User: The target is an AAA family ATPase from Actinomycetota.

Target sequence: MAEVFVIAGAAGSGKTTFGRALSARLGMPLIDLDEATLGVVNAFRVRYPEMDEAAALTAVRDDRYLELQRAAVRVTAAGNSAIVTAPFTAEIASEERWRSWIAPFGDVPVRLLWIAVTPEERLRRMRVRGASRDAGLVAASSETAPLPEAPAPVVAYLRLDARHDSGKKARIVMSHFGNASPAI

Starting minibinder: MDEEGRARTPEERRAWRERRRRKARRNAEAGVEVYERMKREGRSPEELLEFALRVLRPLASNLDV

Folding the sequences together gives this model.
């Protein structure tokens, strides 16, 4: 039977790295928000080149999550399992929003995996990446109180620890949901 | 209270929401600046309306989180 693993977490949680590892281990396609929605974002930025990237991503958020959903539904409609990576911050904070996002999957189980990370570990991981857009977050945290920790989901989830390597996270997932996905 | 990834107090949840609201405000202000520039540049009413609906409205709706 097909299933969907949704890997959620704040920026710096390692969700995409784990998603790639889990995809390779289980033979499931990985659908990442940023990669899957490059076209939506690029089209918007061509239309409105005056908008900076952060504002553009906020303005098209609903379109991006709809495109992500549609891409994952195409995989499960073909009878295949999928792994989806995105922050899902708004969706995991509201039963109604989560139910709405997963509804098109019908009877296909959607399993939320949430990678928990402390603010300190998140900053360490961002600094290691060297991404310039993270520099503002680092500066803000050093000037004021530590960044608030993202709230845990209010919907059913399996908690994963960002400090565990991908192999240990995968073993936890497979142990929690029983055996690996059926070979069909 | 300091355990990783655990749900936090109501005060910590309010702080998270307030940080998100400040980010949403910055994005909305950036959008308004672009809109005002488009007006100064003489963009048509149709272009200004499209920008307001496709850009300003979504940015403003993030203030309601």
């Amino acid at each position: 039977m097909a299933e969907v693993f949704v890997i959620a977490g704040a920026a710096g949680s390692g969700k995409t790295t784990f998603g790639r590892a889990l995809s390779a281990r289980l033979g499931m396609p990985l659908i990442d928000l940023d990669e899957a929605t490059l076209g939506v974002v690029n089209a918007f930025r061509v239309r409105y080149p005056e908008m900076d990237e952060a504002a553009a991503l906020t303005a098209v958020r609903d379109d991006r999550y709809l495109e992500l959903q549609r891409a994952a539904v195409r995989v499960t409609a073909a009878g295949n399992s999928a792994i989806v990576t995105a922050p899902f911050t708004a969706e995991i904070a509201s039963e109604e929003r989560w139910r709405s996002w997963i509804a098109p999957f019908g009877d296909v189980p959607v399993r939320l995996l949430w990678i928990a990370v402390t603010p300190e570990e998140r900053l360490r991981r961002m600094r290691v990446r060297g991404a310039s857009r993270d520099a503002g977050l680092v500066a803000a945290s050093s000037e004021t109180a530590p960044l608030p920790e993202a709230p845990a989901p209010v919907v059913a989830y399996l908690r994963l620890d960002a400090r565990h390597d991908s192999g240990k996270k995968a073993r936890i997932v497979m142990s929690h949901f029983g055996n690996a996905s059926p070979a069909i | 209270m300091d355990e990783e990834g655990r749900a936090r107090t109501p005060e910590e949840r309010r702080a998270w929401r307030e940080r998100r609201r400040r980010k949403a405000r910055r994005n909305a202000e950036a959008g308004v600046e672009v809109y005002e520039r488009m007006k100064r540049e003489g963009r048509s009413p149709e272009e200004l309306l499209e920008f307001a609906l496709r850009v300003l409205r979504p940015l403003a709706s993030n203030l309601d989180v």

Advisor: All structures and outcomes here are computed predictions, with no binding measured.

User: The first trial is F51E/R54E. Binder F51 rests against target Y48 and M51, while R54 touches Y48 near the like-charged target R47. What happens?

Advisor: Predicted affinity decreases, so the starting design remains the incumbent, the best so far. No reliable pose emerges. Trading an aromatic ring for a charge may cost more than easing repulsion gains.

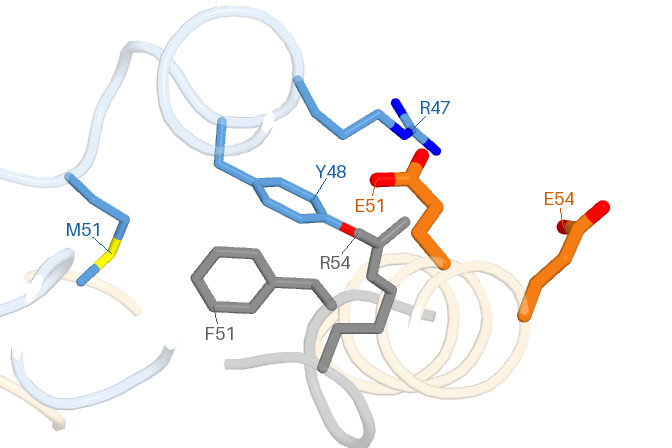
F51E/R54E overlaid on the earlier pose, with old side chains gray, new ones orange, and target R47, Y48 and M51 blue. Throughout, dashed lines are the polar contacts of just the one model drawn; the discussion ignores those that don't recur across predictions.

User: What about N27D/E50L? Binder N27 touches target A55 and hydrogen-bonds to T58; binder E50 forms a salt bridge with target R47.

Advisor: The pair is expected to hurt, and the binder's placement is uncertain. Leucine cannot form the bridge and aspartate lacks asparagine's hydrogen-bond donor, so either could be responsible.

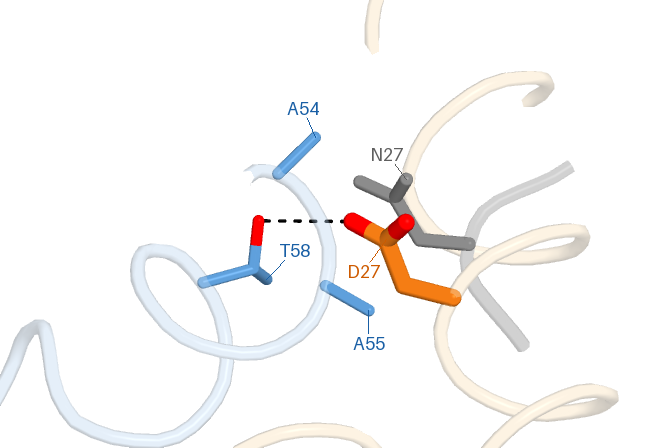
N27D beside target A54, A55 and T58.

User: And E33R, at a first-helix position with no steady target contact?

Advisor: Computed binding goes down. There is no dependable pose, and the contacts do not explain the loss.

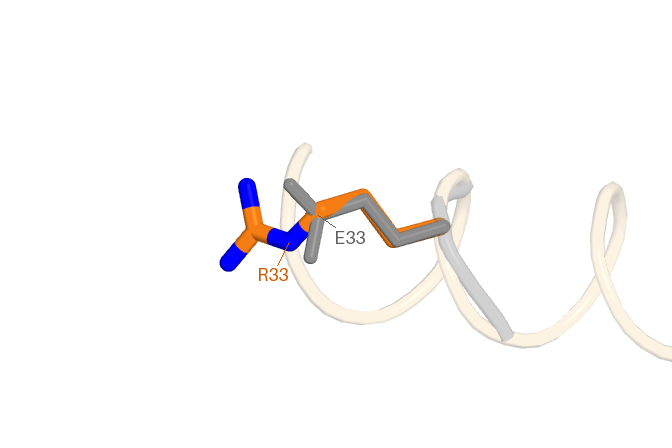
E33R overlaid on the earlier pose, with no target residue close enough to draw.

User: Next is R19Y/S61A. Binder R19 touches target L147 near the positive R122, while binder S61 has no regular partner.

Advisor: The calculation favors this pair, which joins the incumbent. Y19 lies against target L147 and P148, while A61 makes no steady contact. A neutral ring plausibly suits that nonpolar patch and removes repulsion, though neither substitution is tested alone.

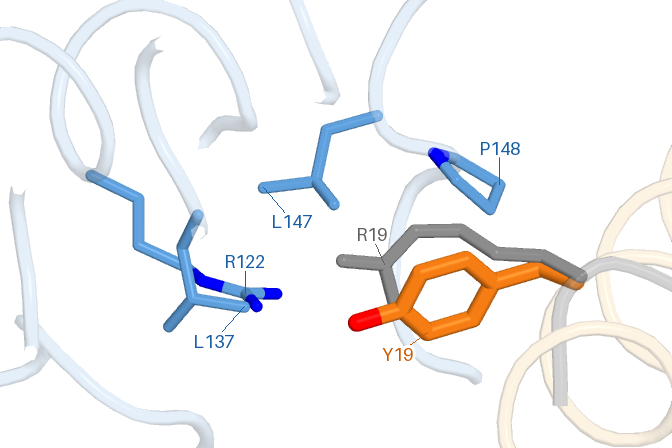
R19Y with target R122, L137, L147 and P148.

User: How does E47F/R54T fare? Binder E47 has no steady contact, and R54 sits near the like charge of target R47.

Advisor: It is predicted to destabilize the complex. Yet F47 meets target R47 and Y48, T54 hydrogen-bonds to Y48, and binder M38 reaches target E50. These gains leave the result unexplained: added contacts need not improve a design.

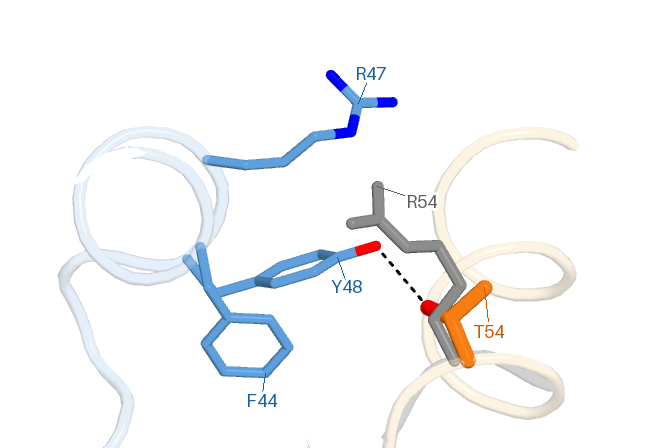
R54T with target F44, R47 and Y48.

User: Binder E41 lies close to the likewise negative target E50. What does E41R do?

Advisor: Predicted affinity decreases, and the binder cannot be placed reliably. Charge pairing would suggest the opposite, so the cause is unclear.

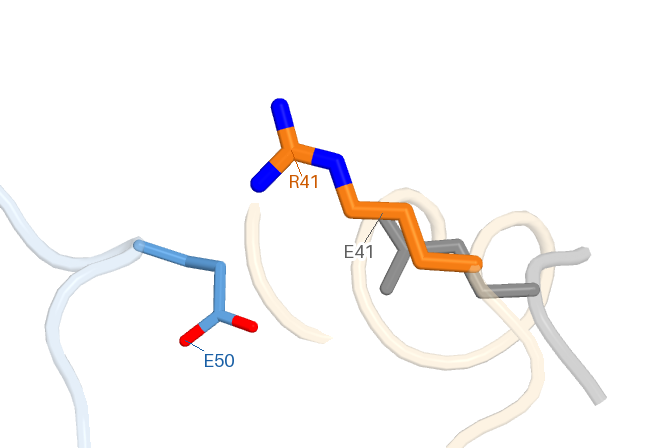
E41R beside target E50.

User: Then G5A/N62Q? Binder G5 is in a loop without steady target contact, and N62 touches target T58.

Advisor: Computed binding is about unchanged, so the incumbent stays. Q62 still touches T58 and A5 finds no partner, which probably explains the tolerance.

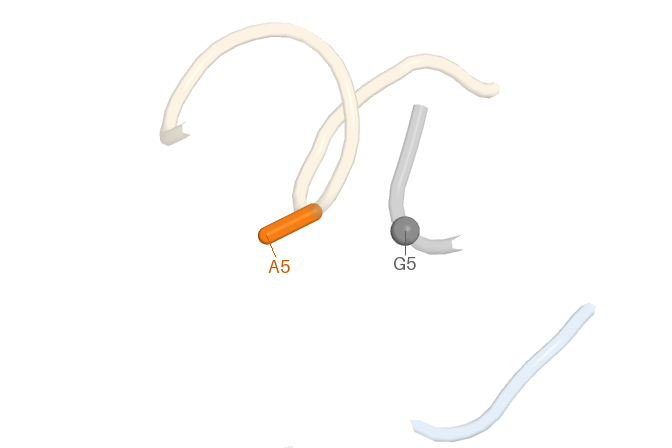
G5A, with the old binder overlaid on the new pose and no target residue within drawing range.

User: What about E50Q, at the binder's salt bridge to target R47?

Advisor: It is expected to hurt badly, and no trustworthy pose remains. Glutamine keeps roughly the shape but drops the charge, suggesting that the charge matters. The earlier pair containing E50L fits this reading.

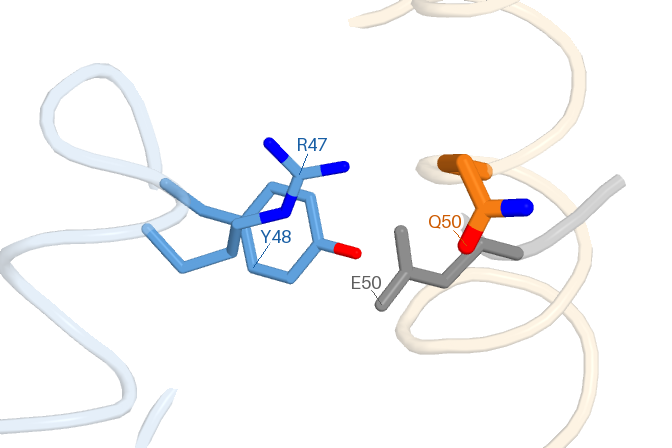
E50Q with target R47 and Y48.

User: Binder V34, in the first helix, contacts target E50 and M51. What follows from V34Y?

Advisor: Predicted affinity increases greatly, and the substitution is carried forward. Y34 nestles against target Y48, P49 and M51 and hydrogen-bonds to the P49 backbone. Elsewhere, binder Y19 gains a hydrogen bond to target R122, while binder N27 and A30 reach target A54 and D52, respectively. The larger ring probably covers surface that valine cannot reach, with its hydroxyl as an anchor.

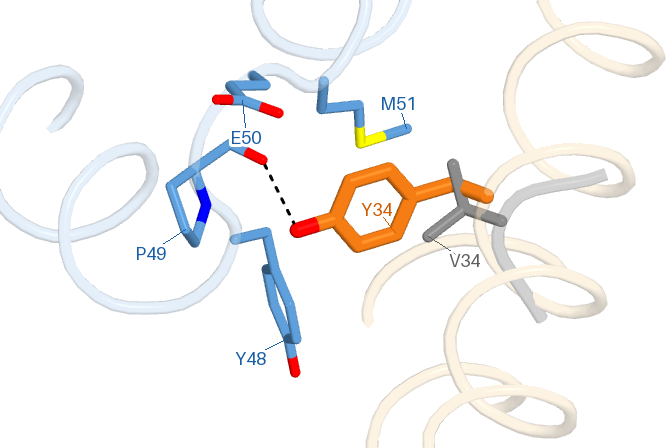
V34Y with target Y48, P49, E50 and M51.

User: Next is R26S/M38K. Binder R26 grazes target L137, and M38 leans on target Y48.

Advisor: This is strongly disfavored by the calculation, with no clear pose. Lysine's charge may suit the Y48 contact less than methionine does, or serine may lack arginine's useful reach and charge; the trial cannot separate them.

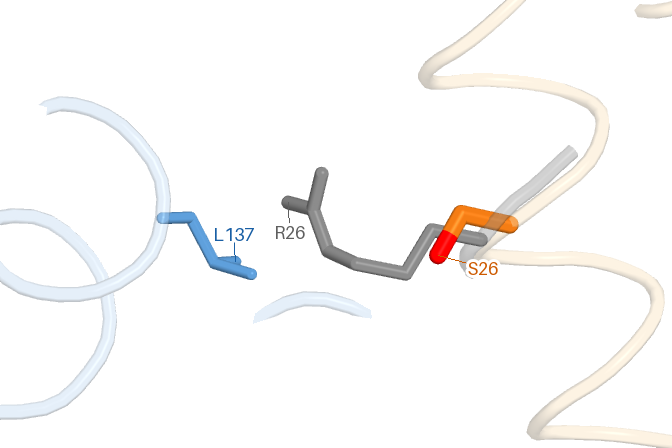
R26S overlaid on the earlier pose, with target L137.

User: And R22Y/E33R? Neither binder position contacts the target consistently.

Advisor: Computed binding goes up, and both enter the incumbent. Neither new side chain has a steady partner, and binder P58 loses its contact with target A59, so the interface offers no explanation. E33R alone is disfavored in the starting design, but the background has changed, so R22Y cannot simply take the credit.

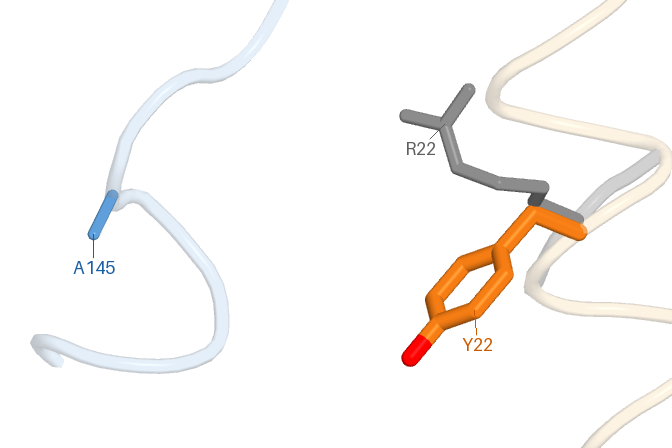
R22Y with target A145.

User: What about Y19D/Y34I? Binder Y19 covers target L147 and P148; Y34 contacts target Y48, P49 and M51 and bonds to the P49 backbone.

Advisor: Predicted affinity decreases sharply. The pose is unresolved, but stripping rings from two separate patches likely sacrifices packing, along with the hydrogen bond.

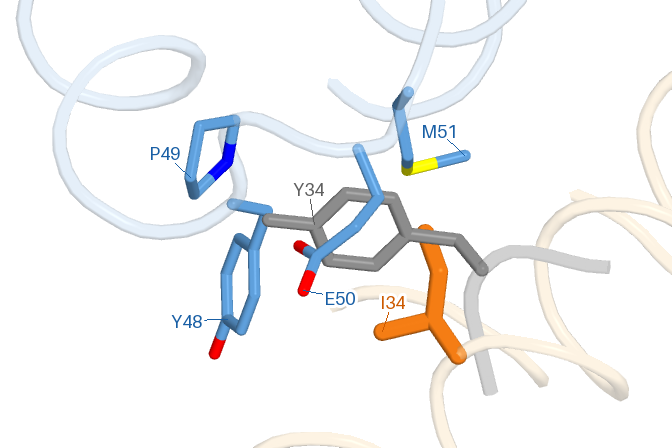
Y34I with target Y48, P49, E50 and M51.

User: Y19Q/Y34V replaces the same tyrosines, starting from those same contacts. How does it compare with the incumbent?

Advisor: It is predicted to destabilize the complex severely, and its placement is unreliable. With neutral glutamine at binder position 19, a new charge cannot be blamed; losing one or both rings is the likelier common cause.

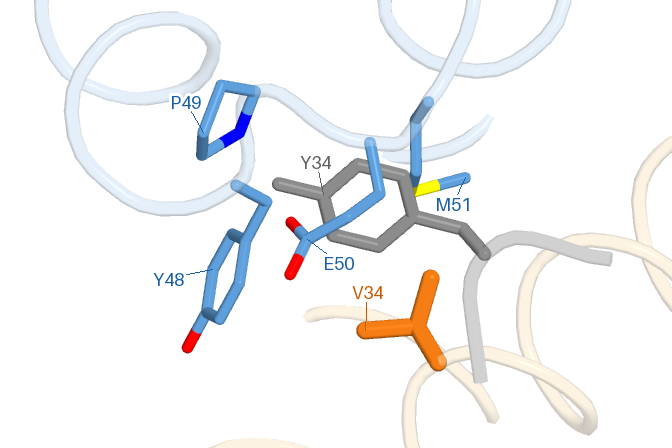
Y34V with target Y48, P49, E50 and M51.

User: Now W16A/N27K. Binder W16 spans target T89 and P148 through P151, while N27 touches target A55 and hydrogen-bonds to T58.

Advisor: The pair is expected to hurt. A16 retains only target P148, whereas K27 keeps both asparagine's contacts and adds target A54. Binder R8 and L59 lose contact with target P151 and A59, and binder R26 loses a salt bridge to target D52, although binder P58 and N62 pick up target A59 and T58. Losing tryptophan's broad face is a plausible cause, though it is not isolated.

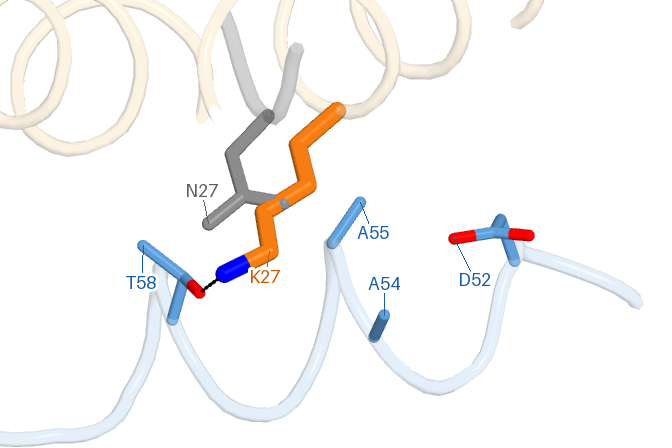
N27K with target D52, A54, A55 and T58.

User: What does Y34I do alone, replacing the ring that meets target Y48, P49 and M51?

Advisor: Computed binding goes down steeply, leaving no credible pose. Like valine, isoleucine is probably too short for this site, and it has no hydroxyl to offer the P49 backbone.

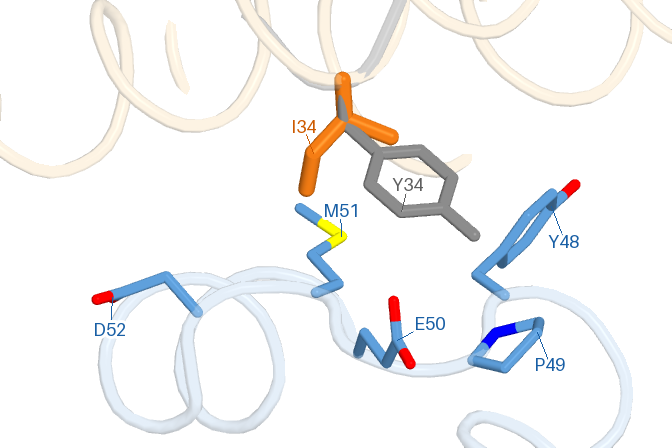
Y34I overlaid on the earlier pose, with target Y48, P49, E50, M51 and D52.

User: And F51I? Binder F51, in the second helix, sits against target Y48 and M51.

Advisor: The calculation strongly disfavors it, and the binding arrangement is uncertain. Isoleucine is also nonpolar, so the ring's size and flatness seem to matter, consistent with the pair containing F51E.

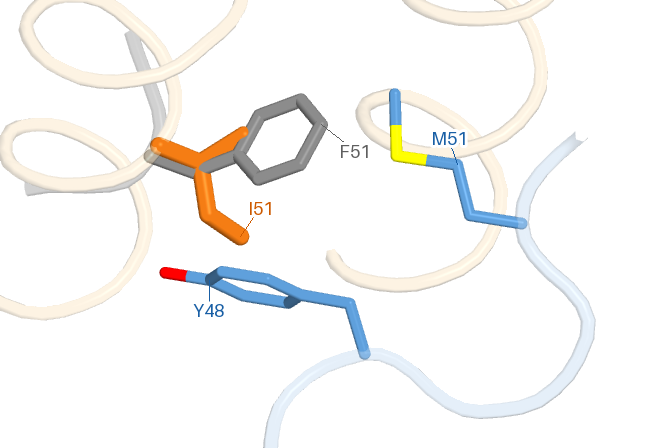
F51I overlaid on the earlier pose, with target Y48 and M51.

User: Which design is best overall?

Advisor: The incumbent carrying R19Y/R22Y/E33R/V34Y/S61A, which is predicted to bind far better than the start and has a confidently modelled interface.

Its sequence: MDEEGRARTPEERRAWREYRRYKARRNAEAGVRYYERMKREGRSPEELLEFALRVLRPLAANLDV

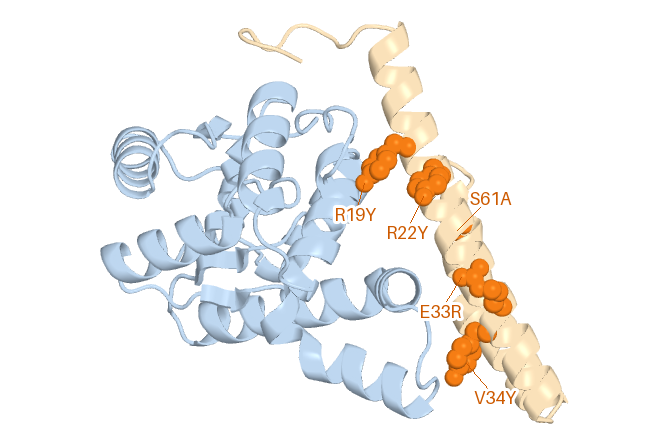
The final complex, with the target pale blue, the binder pale orange and side chains that differ from the start as orange spheres.

User: What does this target want from a binder?

Advisor: The predictions favor aromatic side chains on two patches. Around target Y48, P49 and M51, single substitutions support binder F51 and Y34, the latter also bonding to the backbone. Along the target loop from L147 to P151, binder W16 and Y19 appear useful, though that evidence comes from paired substitutions.

They also favor a negative charge at binder position 50, facing target R47. The best design keeps binder R26 and R37 opposite target D52 and E50, binder N27 bonded to target T58, and nonpolar packing from binder M38, V55 and L59, though none of these is tested alone.

The calculations argue against replacing the interface rings with smaller or charged side chains, neutralizing binder E50, or assuming that reversing a nearby like charge will help.